# Reshaping a nanobody against ribosomal protein bL21

The target, large ribosomal subunit protein bL21 from the PVC group of bacteria: METYAIVTAGGRQFRVTTGMVLDVDRLAEKPGKKVTLGPVLAGRGKGGFEVGRPELKGAKVMAEVVGPVRGKKVISYKFKRRKGYHRKIGHRQDLTRLKITEIKLNGA

The starting nanobody (VHH): QVQLQESGGGLVQPGGSLRLSCAASGDISSILAIGWYRQSPGKQRELVATIFKIGVTEHVYSVKGRFTISRENAKNAWYLQMNSLKPEDTGVYYCHALIRGYGHSWGQGTQVTVSS

The predicted pose of the binder on its target:
Amino acid sequence: METYAIVTAGGRQFRVTTGMVLDVDRLAEKPGKKVTLGPVLAGRGKGGFEVGRPELKGAKVMAEVVGPVRGKKVISYKFKRRKGYHRKIGHRQDLTRLKITEIKLNGA
Amino acid sequence: QVQLQESGGGLVQPGGSLRLSCAASGDISSILAIGWYRQSPGKQRELVATIFKIGVTEHVYSVKGRFTISRENAKNAWYLQMNSLKPEDTGVYYCHALIRGYGHSWGQGTQVTVSS
Repeated sequence: METYAIVTAGGRQFRVTTGMVLDVDRLAEKPGKKVTLGPVLAGRGKGGFEVGRPELKGAKVMAEVVGPVRGKKVISYKFKRRKGYHRKIGHRQDLTRLKITEIKLNGA
Repeated sequence: QVQLQESGGGLVQPGGSLRLSCAASGDISSILAIGWYRQSPGKQRELVATIFKIGVTEHVYSVKGRFTISRENAKNAWYLQMNSLKPEDTGVYYCHALIRGYGHSWGQGTQVTVSS
């Protein structure tokens, strides 16, 4: 069974399945809090594939906040060179790590 | 705002092939997904295939294995390759864009007729 959903979070799309871990743009919620991702654009469940217009109404993707994480490094190339280390200067995204706990697709 | 223009429809014999094109203009970066829908005479518009910005594709059961949705980033164009066409595939085919911010856009449609 390959239940999945296409969701947006922080301006990006993710293909998610239950139990998956993903990093999104920072959220205010503390570790352990439950959050709902969205909008859900589409999903595949027992009834097949459905796509929203523009969102898949009634669908929910729920996640638990794992905690803050360091974002993708936008200057990672400068840090790993040989001796002569530069200062760690640059732009870093603050992200929130989530664990997908449940995908409910529209049954109505 | 996104505008969509379909092309490539026409009359074809059963078993034949057609390739539909959807060209987009305007705020292309706002497109989250492109879909092909079709409307047969006397029926409601139904989904045929979808391709998402992240590259995930899906096709409805009735066309899986026969139709393939794809895109060409350099031309801001999307395609529906339709092989092994059947009379049941006859209808007006519409390109649809799902737009960031809960909007959407439709093309005007292109007629596909599969007739012996």

The nanobody's CDR2 lies across target strands bearing Tyr4, Ile6, Gln13, Phe14, Arg15, Ala42, Arg44 and Phe49. Its CDR3 reaches the target's Leu41 and a loop around Pro54. Residues are numbered sequentially along each chain, without an antibody numbering scheme. All structures here are computed, so read every effect on binding as a prediction rather than a measurement.

## 1. T50F/I54F

Both swaps put aromatic rings into CDR2, where Thr50 rests on the target's Phe49 and Ile54 on its Gln13, Phe14 and Arg15. The mutant ranks lower than the starting design, which remains the current lead. No reliable binding arrangement emerges. Crowding is plausible, but either ring could be responsible.

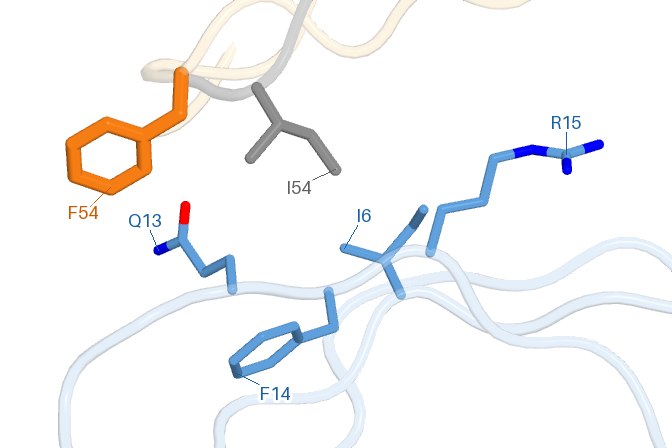
I54F beside target Ile6, Gln13, Phe14 and Arg15, with the old side chain gray, the new one orange and target residues blue. The close-ups each come from a single predicted structure, whose polar contacts are dashed; the text counts only contacts that most of the models share.

## 2. K53E/Y102M

In CDR2, Lys53 only grazes the target's Gln13, while Tyr102 in CDR3 lies against target Pro54. Predicted affinity increases, and this mutant becomes the current lead. Glu53 now presses on Gln13, whereas Met102 just brushes Pro54 and Glu55. The closer contact with Gln13 may help, but neither swap can be credited alone.

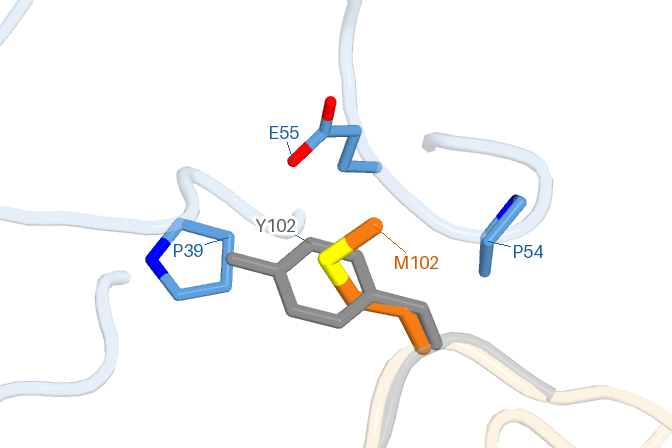
Y102M near target Pro39, Pro54 and Glu55.

## 3. G103M

Gly103 in CDR3 has no side chain and hardly reaches the target's Pro54. Methionine here is predicted to stabilize the complex, so it is carried forward. Its contact with Pro54 is just as faint, leaving the gain unexplained. Replacing a flexible glycine might steady the loop.

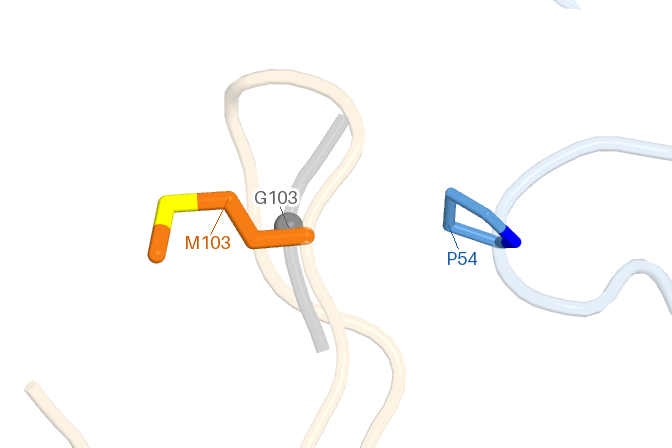
G103M near target Pro54.

## 4. I54W

The largest aromatic side chain replaces the nanobody's Ile54, which sits against target Gln13, Phe14 and Arg15. Predicted affinity decreases sharply, and the swap is dropped. The model cannot place the nanobody with confidence, suggesting that an indole ring is too bulky for this stretch of strand.

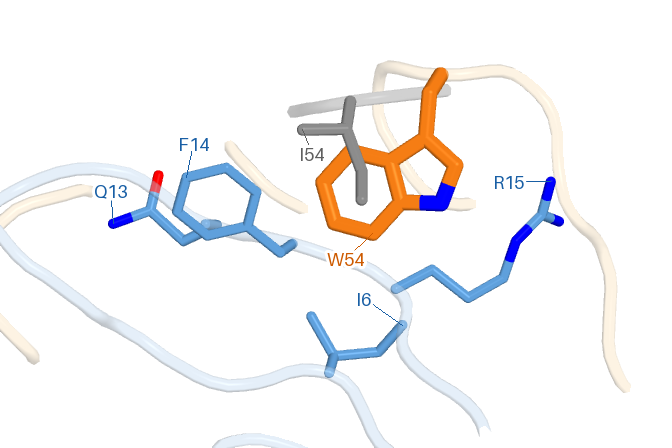
I54W beside target Ile6, Gln13, Phe14 and Arg15.

## 5. V56L/L98D

Val56 in CDR2 touches the target's Ile6 and Arg15, and Leu98 in CDR3 touches target Pro54. The mutant ranks about level with the current lead, which stays. Leu56 trades Arg15 for Tyr4, and Asp98 still meets Pro54. Elsewhere, nanobody His96 gains target Arg53, while CDR2 gives up contacts with Val51, Gln13 and Phe14. Gains and losses may cancel.

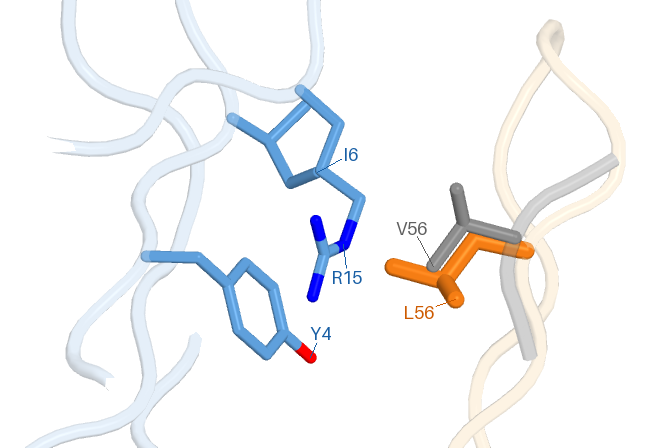
V56L among target Tyr4, Ile6 and Arg15.

## 6. I54T/H104P

Threonine replaces the nanobody's Ile54, which leans on target Gln13, Phe14 and Arg15, and proline replaces CDR3's His104, which contacts target Arg53 and Pro54. The modelled interaction gets much weaker, and neither swap is kept. The binding geometry becomes uncertain. Threonine offers less nonpolar surface and proline restricts the backbone, so either could be the cause.

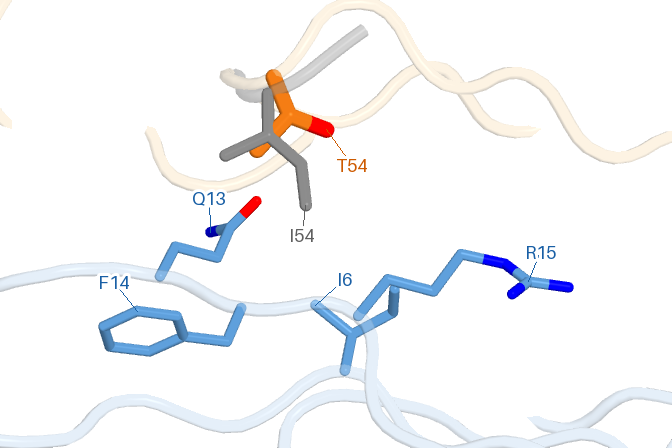
I54T, overlaid on the earlier design's pose, with target Ile6, Gln13, Phe14 and Arg15.

## 7. E53G

This swap removes the side chain of the nanobody's Glu53, which in the current lead only skims target Gln13. Predicted affinity is essentially unchanged, so Glu53 stays. Glycine skims Gln13 too. Nearby, nanobody Phe52 loses Gln13, while Ile54, His96 and Leu98 pick up target Ile6, Arg53 and Leu41, respectively. The glutamate appears dispensable.

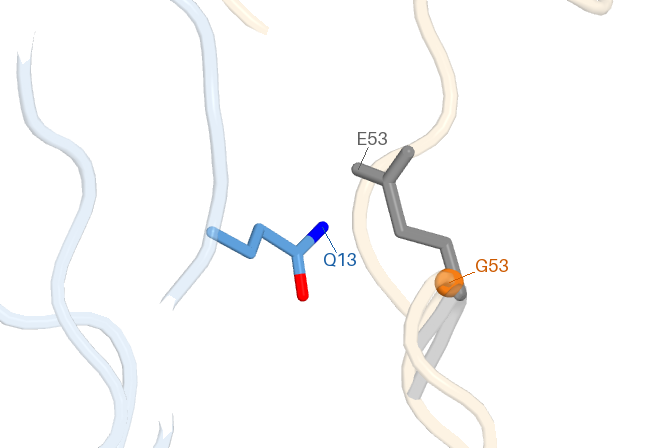
E53G next to target Gln13.

## 8. L98Y

Leu98 in CDR3, resting on the target's Pro54, becomes tyrosine. The mutant ranks far lower and is set aside. Yet Tyr98 touches both Leu41 and Pro54 and hydrogen-bonds to the Pro54 backbone. Elsewhere, nanobody Trp106 loses target Arg53, and Thr50 shifts from target Val51 to Phe49. These contacts do not readily explain the drop, though the rigid ring may fit awkwardly.

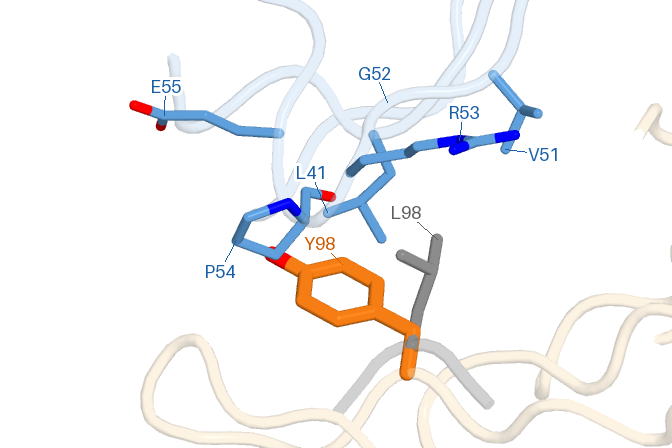
L98Y with target Leu41 and the stretch from Val51 to Glu55.

## 9. E58R

Glu58 in CDR2 forms a salt bridge with the target's Arg44, hydrogen-bonds to Tyr4, and lies against Tyr4 and Phe49. Reversing its charge is predicted to destabilize the complex severely, so the current lead stands. No dependable pose is found. Arginine would replace attraction to Arg44 with repulsion, in a region where the nanobody's Lys64 already brings positive charge.

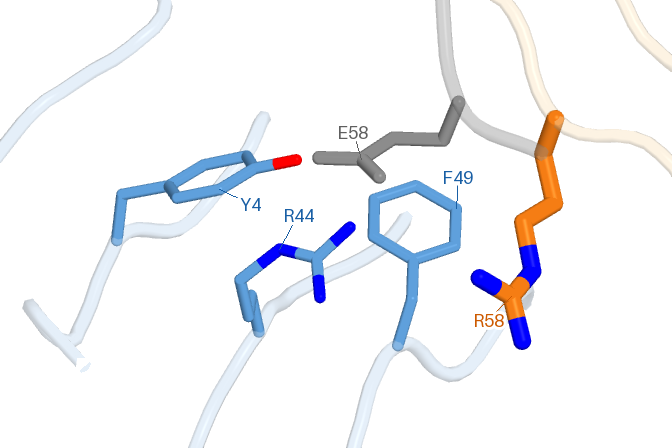
E58R facing target Tyr4, Arg44 and Phe49.

## 10. F52R

Arginine replaces CDR2's Phe52, whose ring nestles among target Ile6, Gln13, Ala42 and Phe49. Predicted affinity decreases steeply, and Phe52 is retained. The mutant has no convincing docked arrangement, probably because this largely nonpolar patch offers little to compensate for burying a charge.

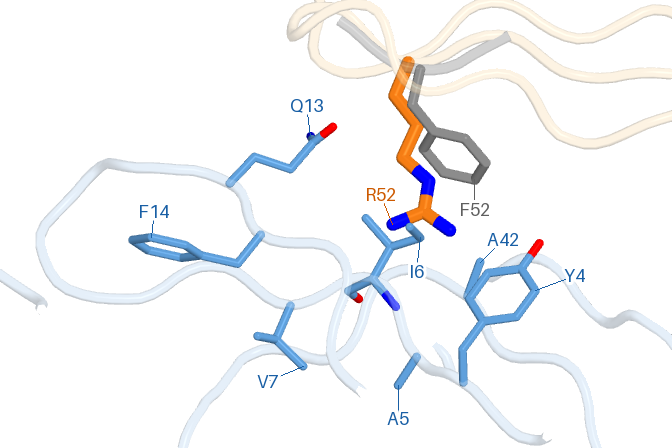
F52R, overlaid on the earlier design's pose, with target residues including Tyr4, Ile6, Gln13, Phe14 and Ala42.

## 11. F52W

The same Phe52, against target Ile6, Gln13, Ala42 and Phe49, now becomes a larger aromatic. This mutant ranks far below the current lead and is discarded. Its placement is again unreliable. Aromatic character alone seems insufficient, and the patch may only have room for a single ring.

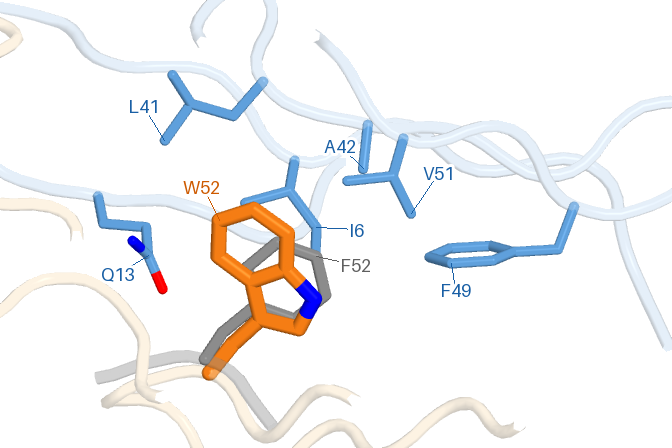
F52W among target Ile6, Gln13, Leu41, Ala42, Phe49 and Val51.

## 12. I54V/V56G

Two CDR2 side chains shrink: Ile54, on target Gln13, Phe14 and Arg15, and Val56, on target Ile6 and Arg15. The modelled interaction gets far weaker, so both original residues stay. The model settles on no trustworthy pose. Stripping nonpolar surface from neighbouring positions probably leaves the strands poorly covered, although each swap's share is unknown.

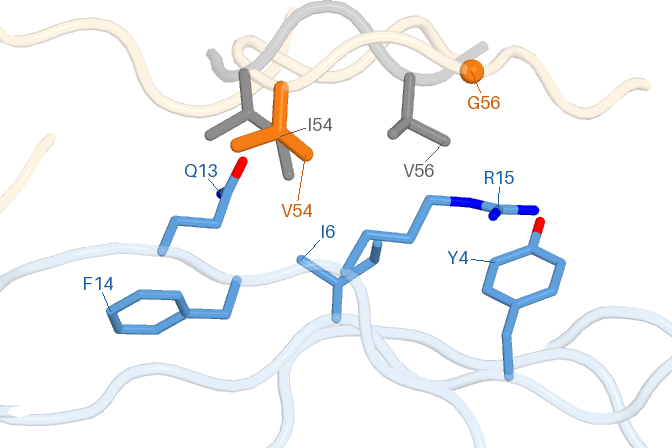
I54V/V56G over target Tyr4, Ile6, Gln13, Phe14 and Arg15.

## 13. M102N

In the current lead, CDR3's Met102 lies against target Pro39, Pro54 and Glu55. With a shorter, polar asparagine, predicted affinity holds about steady, and methionine stays. Asn102 keeps only the Glu55 contact, which suggests that touching the two prolines from this position adds little.

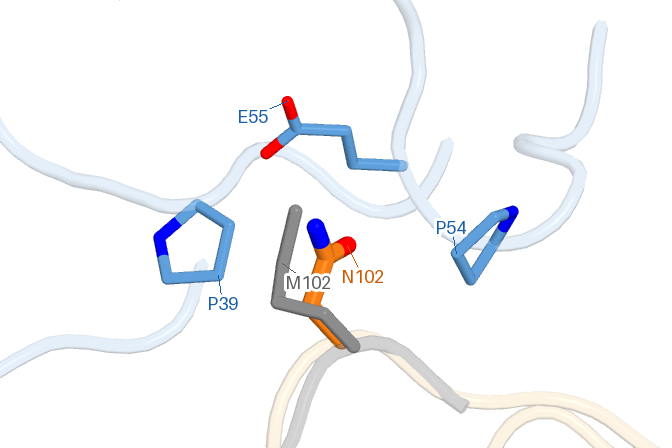
M102N near target Pro39, Pro54 and Glu55.

## 14. L98K

A long, positively charged side chain replaces CDR3's Leu98, which touches target Pro54. Predicted affinity increases greatly, making this mutant the current lead. Lys98 lies along Leu41, Gly52 and Pro54 and hydrogen-bonds to the Gly52 backbone. Its flexible stem probably supplies packing while its amino group reaches a carbonyl oxygen.

CDR2 also adjusts: Phe52 gains target Leu41, Val56 gains Tyr4, and Thr50 moves from Val51 to Phe49. In CDR3, His104 loses target Arg53.

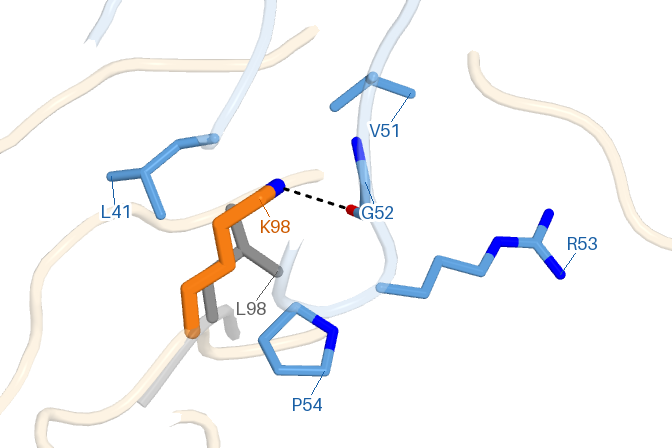
L98K with target Leu41, Val51, Gly52, Arg53 and Pro54.

## 15. V56W

Tryptophan replaces the nanobody's Val56, now touching target Tyr4, Ile6 and Arg15. The mutant ranks about the same and is not adopted. Trp56 keeps all three partners and adds a hydrogen bond to Tyr4, but nanobody Phe52 loses target Leu41 and Ile54 loses Phe14. There seems to be room for bulk here, at some cost to the neighbours.

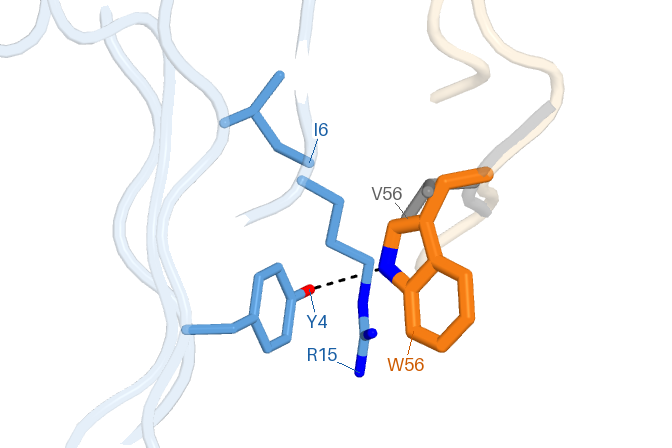
V56W among target Tyr4, Ile6 and Arg15.

## 16. F52Y/K98E

The nanobody's Phe52 contacts target Ile6, Gln13, Leu41, Ala42 and Phe49, while its Lys98 touches Leu41, Gly52 and Pro54 and bonds to the Gly52 backbone. Together, the swaps are predicted to destabilize the complex greatly, and neither is kept. No credible pose remains. Tyrosine may bury a hydroxyl, and glutamate cannot donate lysine's hydrogen bond. Since aspartate at 98 was tolerated alongside V56L, negative charge alone may not explain the loss.

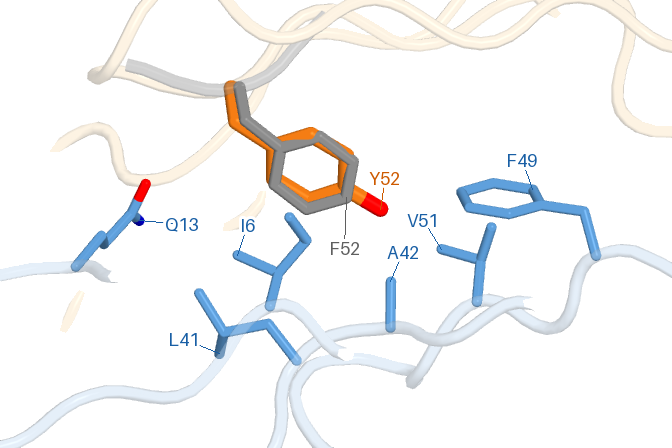
F52Y among target Ile6, Gln13, Leu41, Ala42, Phe49 and Val51.

## 17. E58Q

Glutamine keeps the shape of the nanobody's Glu58 but removes its charge. Glu58 pairs with target Arg44, hydrogen-bonds to Tyr4 and touches Phe49. The modelled interaction gets dramatically weaker, so glutamate stays. The nanobody can no longer be positioned reliably. Taken with E58R, this points to the negative charge as the essential feature.

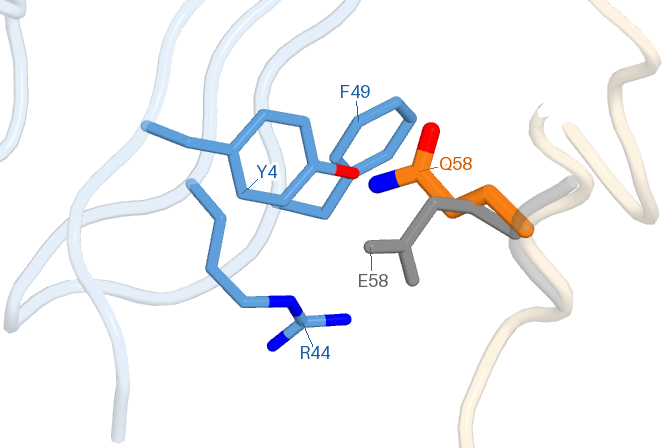
E58Q, overlaid on the earlier design's pose, with target Tyr4, Arg44 and Phe49.

## 18. E53S

The nanobody's Glu53 now both touches and hydrogen-bonds to target Gln13. Serine leaves predicted affinity about where it was, and the current lead is kept. Ser53 preserves a hydrogen bond to Gln13. Nanobody Ile54 gains target Ile6, while Arg100 loses its bond to the target's Gly11 backbone. As with glycine, neither length nor charge seems necessary here.

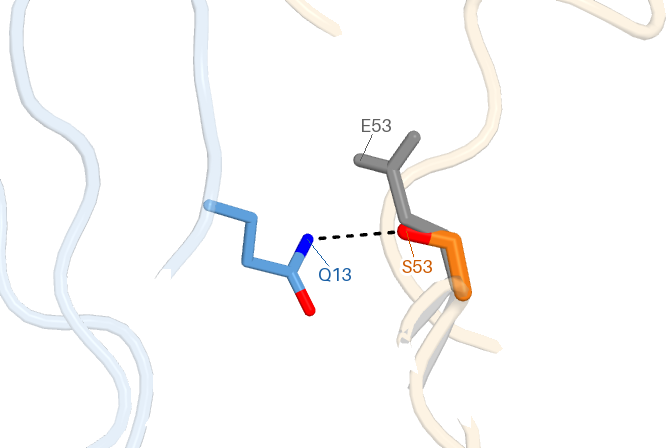
E53S next to target Gln13.

## 19. M103F

Met103 in CDR3, only marginally in contact with target Pro54, becomes phenylalanine. The ranking hardly moves, so methionine remains. Phe103 makes similarly slight contact, consistent with a position that influences the loop more than it grips the target.

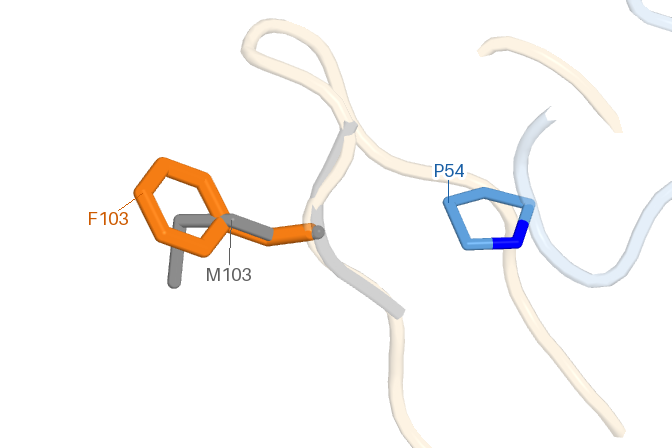
M103F near target Pro54.

## What the target wants from a binder

The best design is mutant 14, carrying K53E/L98K/Y102M/G103M: QVQLQESGGGLVQPGGSLRLSCAASGDISSILAIGWYRQSPGKQRELVATIFEIGVTEHVYSVKGRFTISRENAKNAWYLQMNSLKPEDTGVYYCHAKIRGMMHSWGQGTQVTVSS

It ranks far higher than the starting nanobody, and its interface is modelled with confidence.

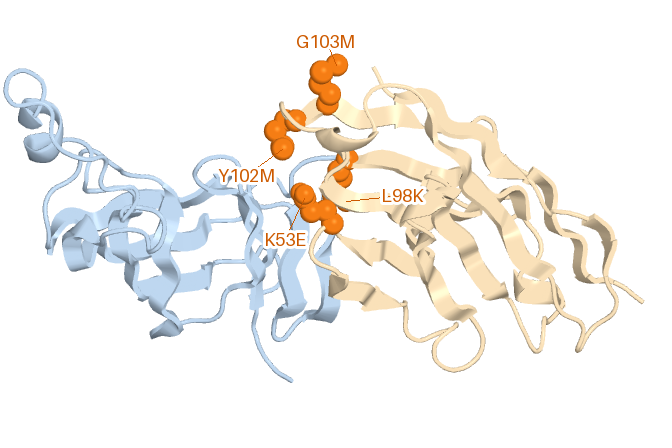
The final complex, with the target pale blue, the nanobody pale orange and side chains that differ from the start as orange spheres.

The predictions favor three anchors in CDR2: phenylalanine at 52 on the target patch around Ile6, Ala42 and Phe49; isoleucine at 54 against Gln13 to Arg15; and negatively charged glutamate at 58 facing Arg44 and Tyr4. In CDR3 they favor lysine at 98, lying along the target's Leu41 and Pro54 and bonding to its Gly52 backbone, and methionine or phenylalanine over glycine at 103.

Nanobody positions 53 and 102 are more forgiving, and 56 accepts a larger hydrophobic residue. The predictions argue against arginine or tryptophan at 52, tryptophan at 54, shrinking 54 and 56 together, removing or reversing the charge at 58, and tyrosine at 98.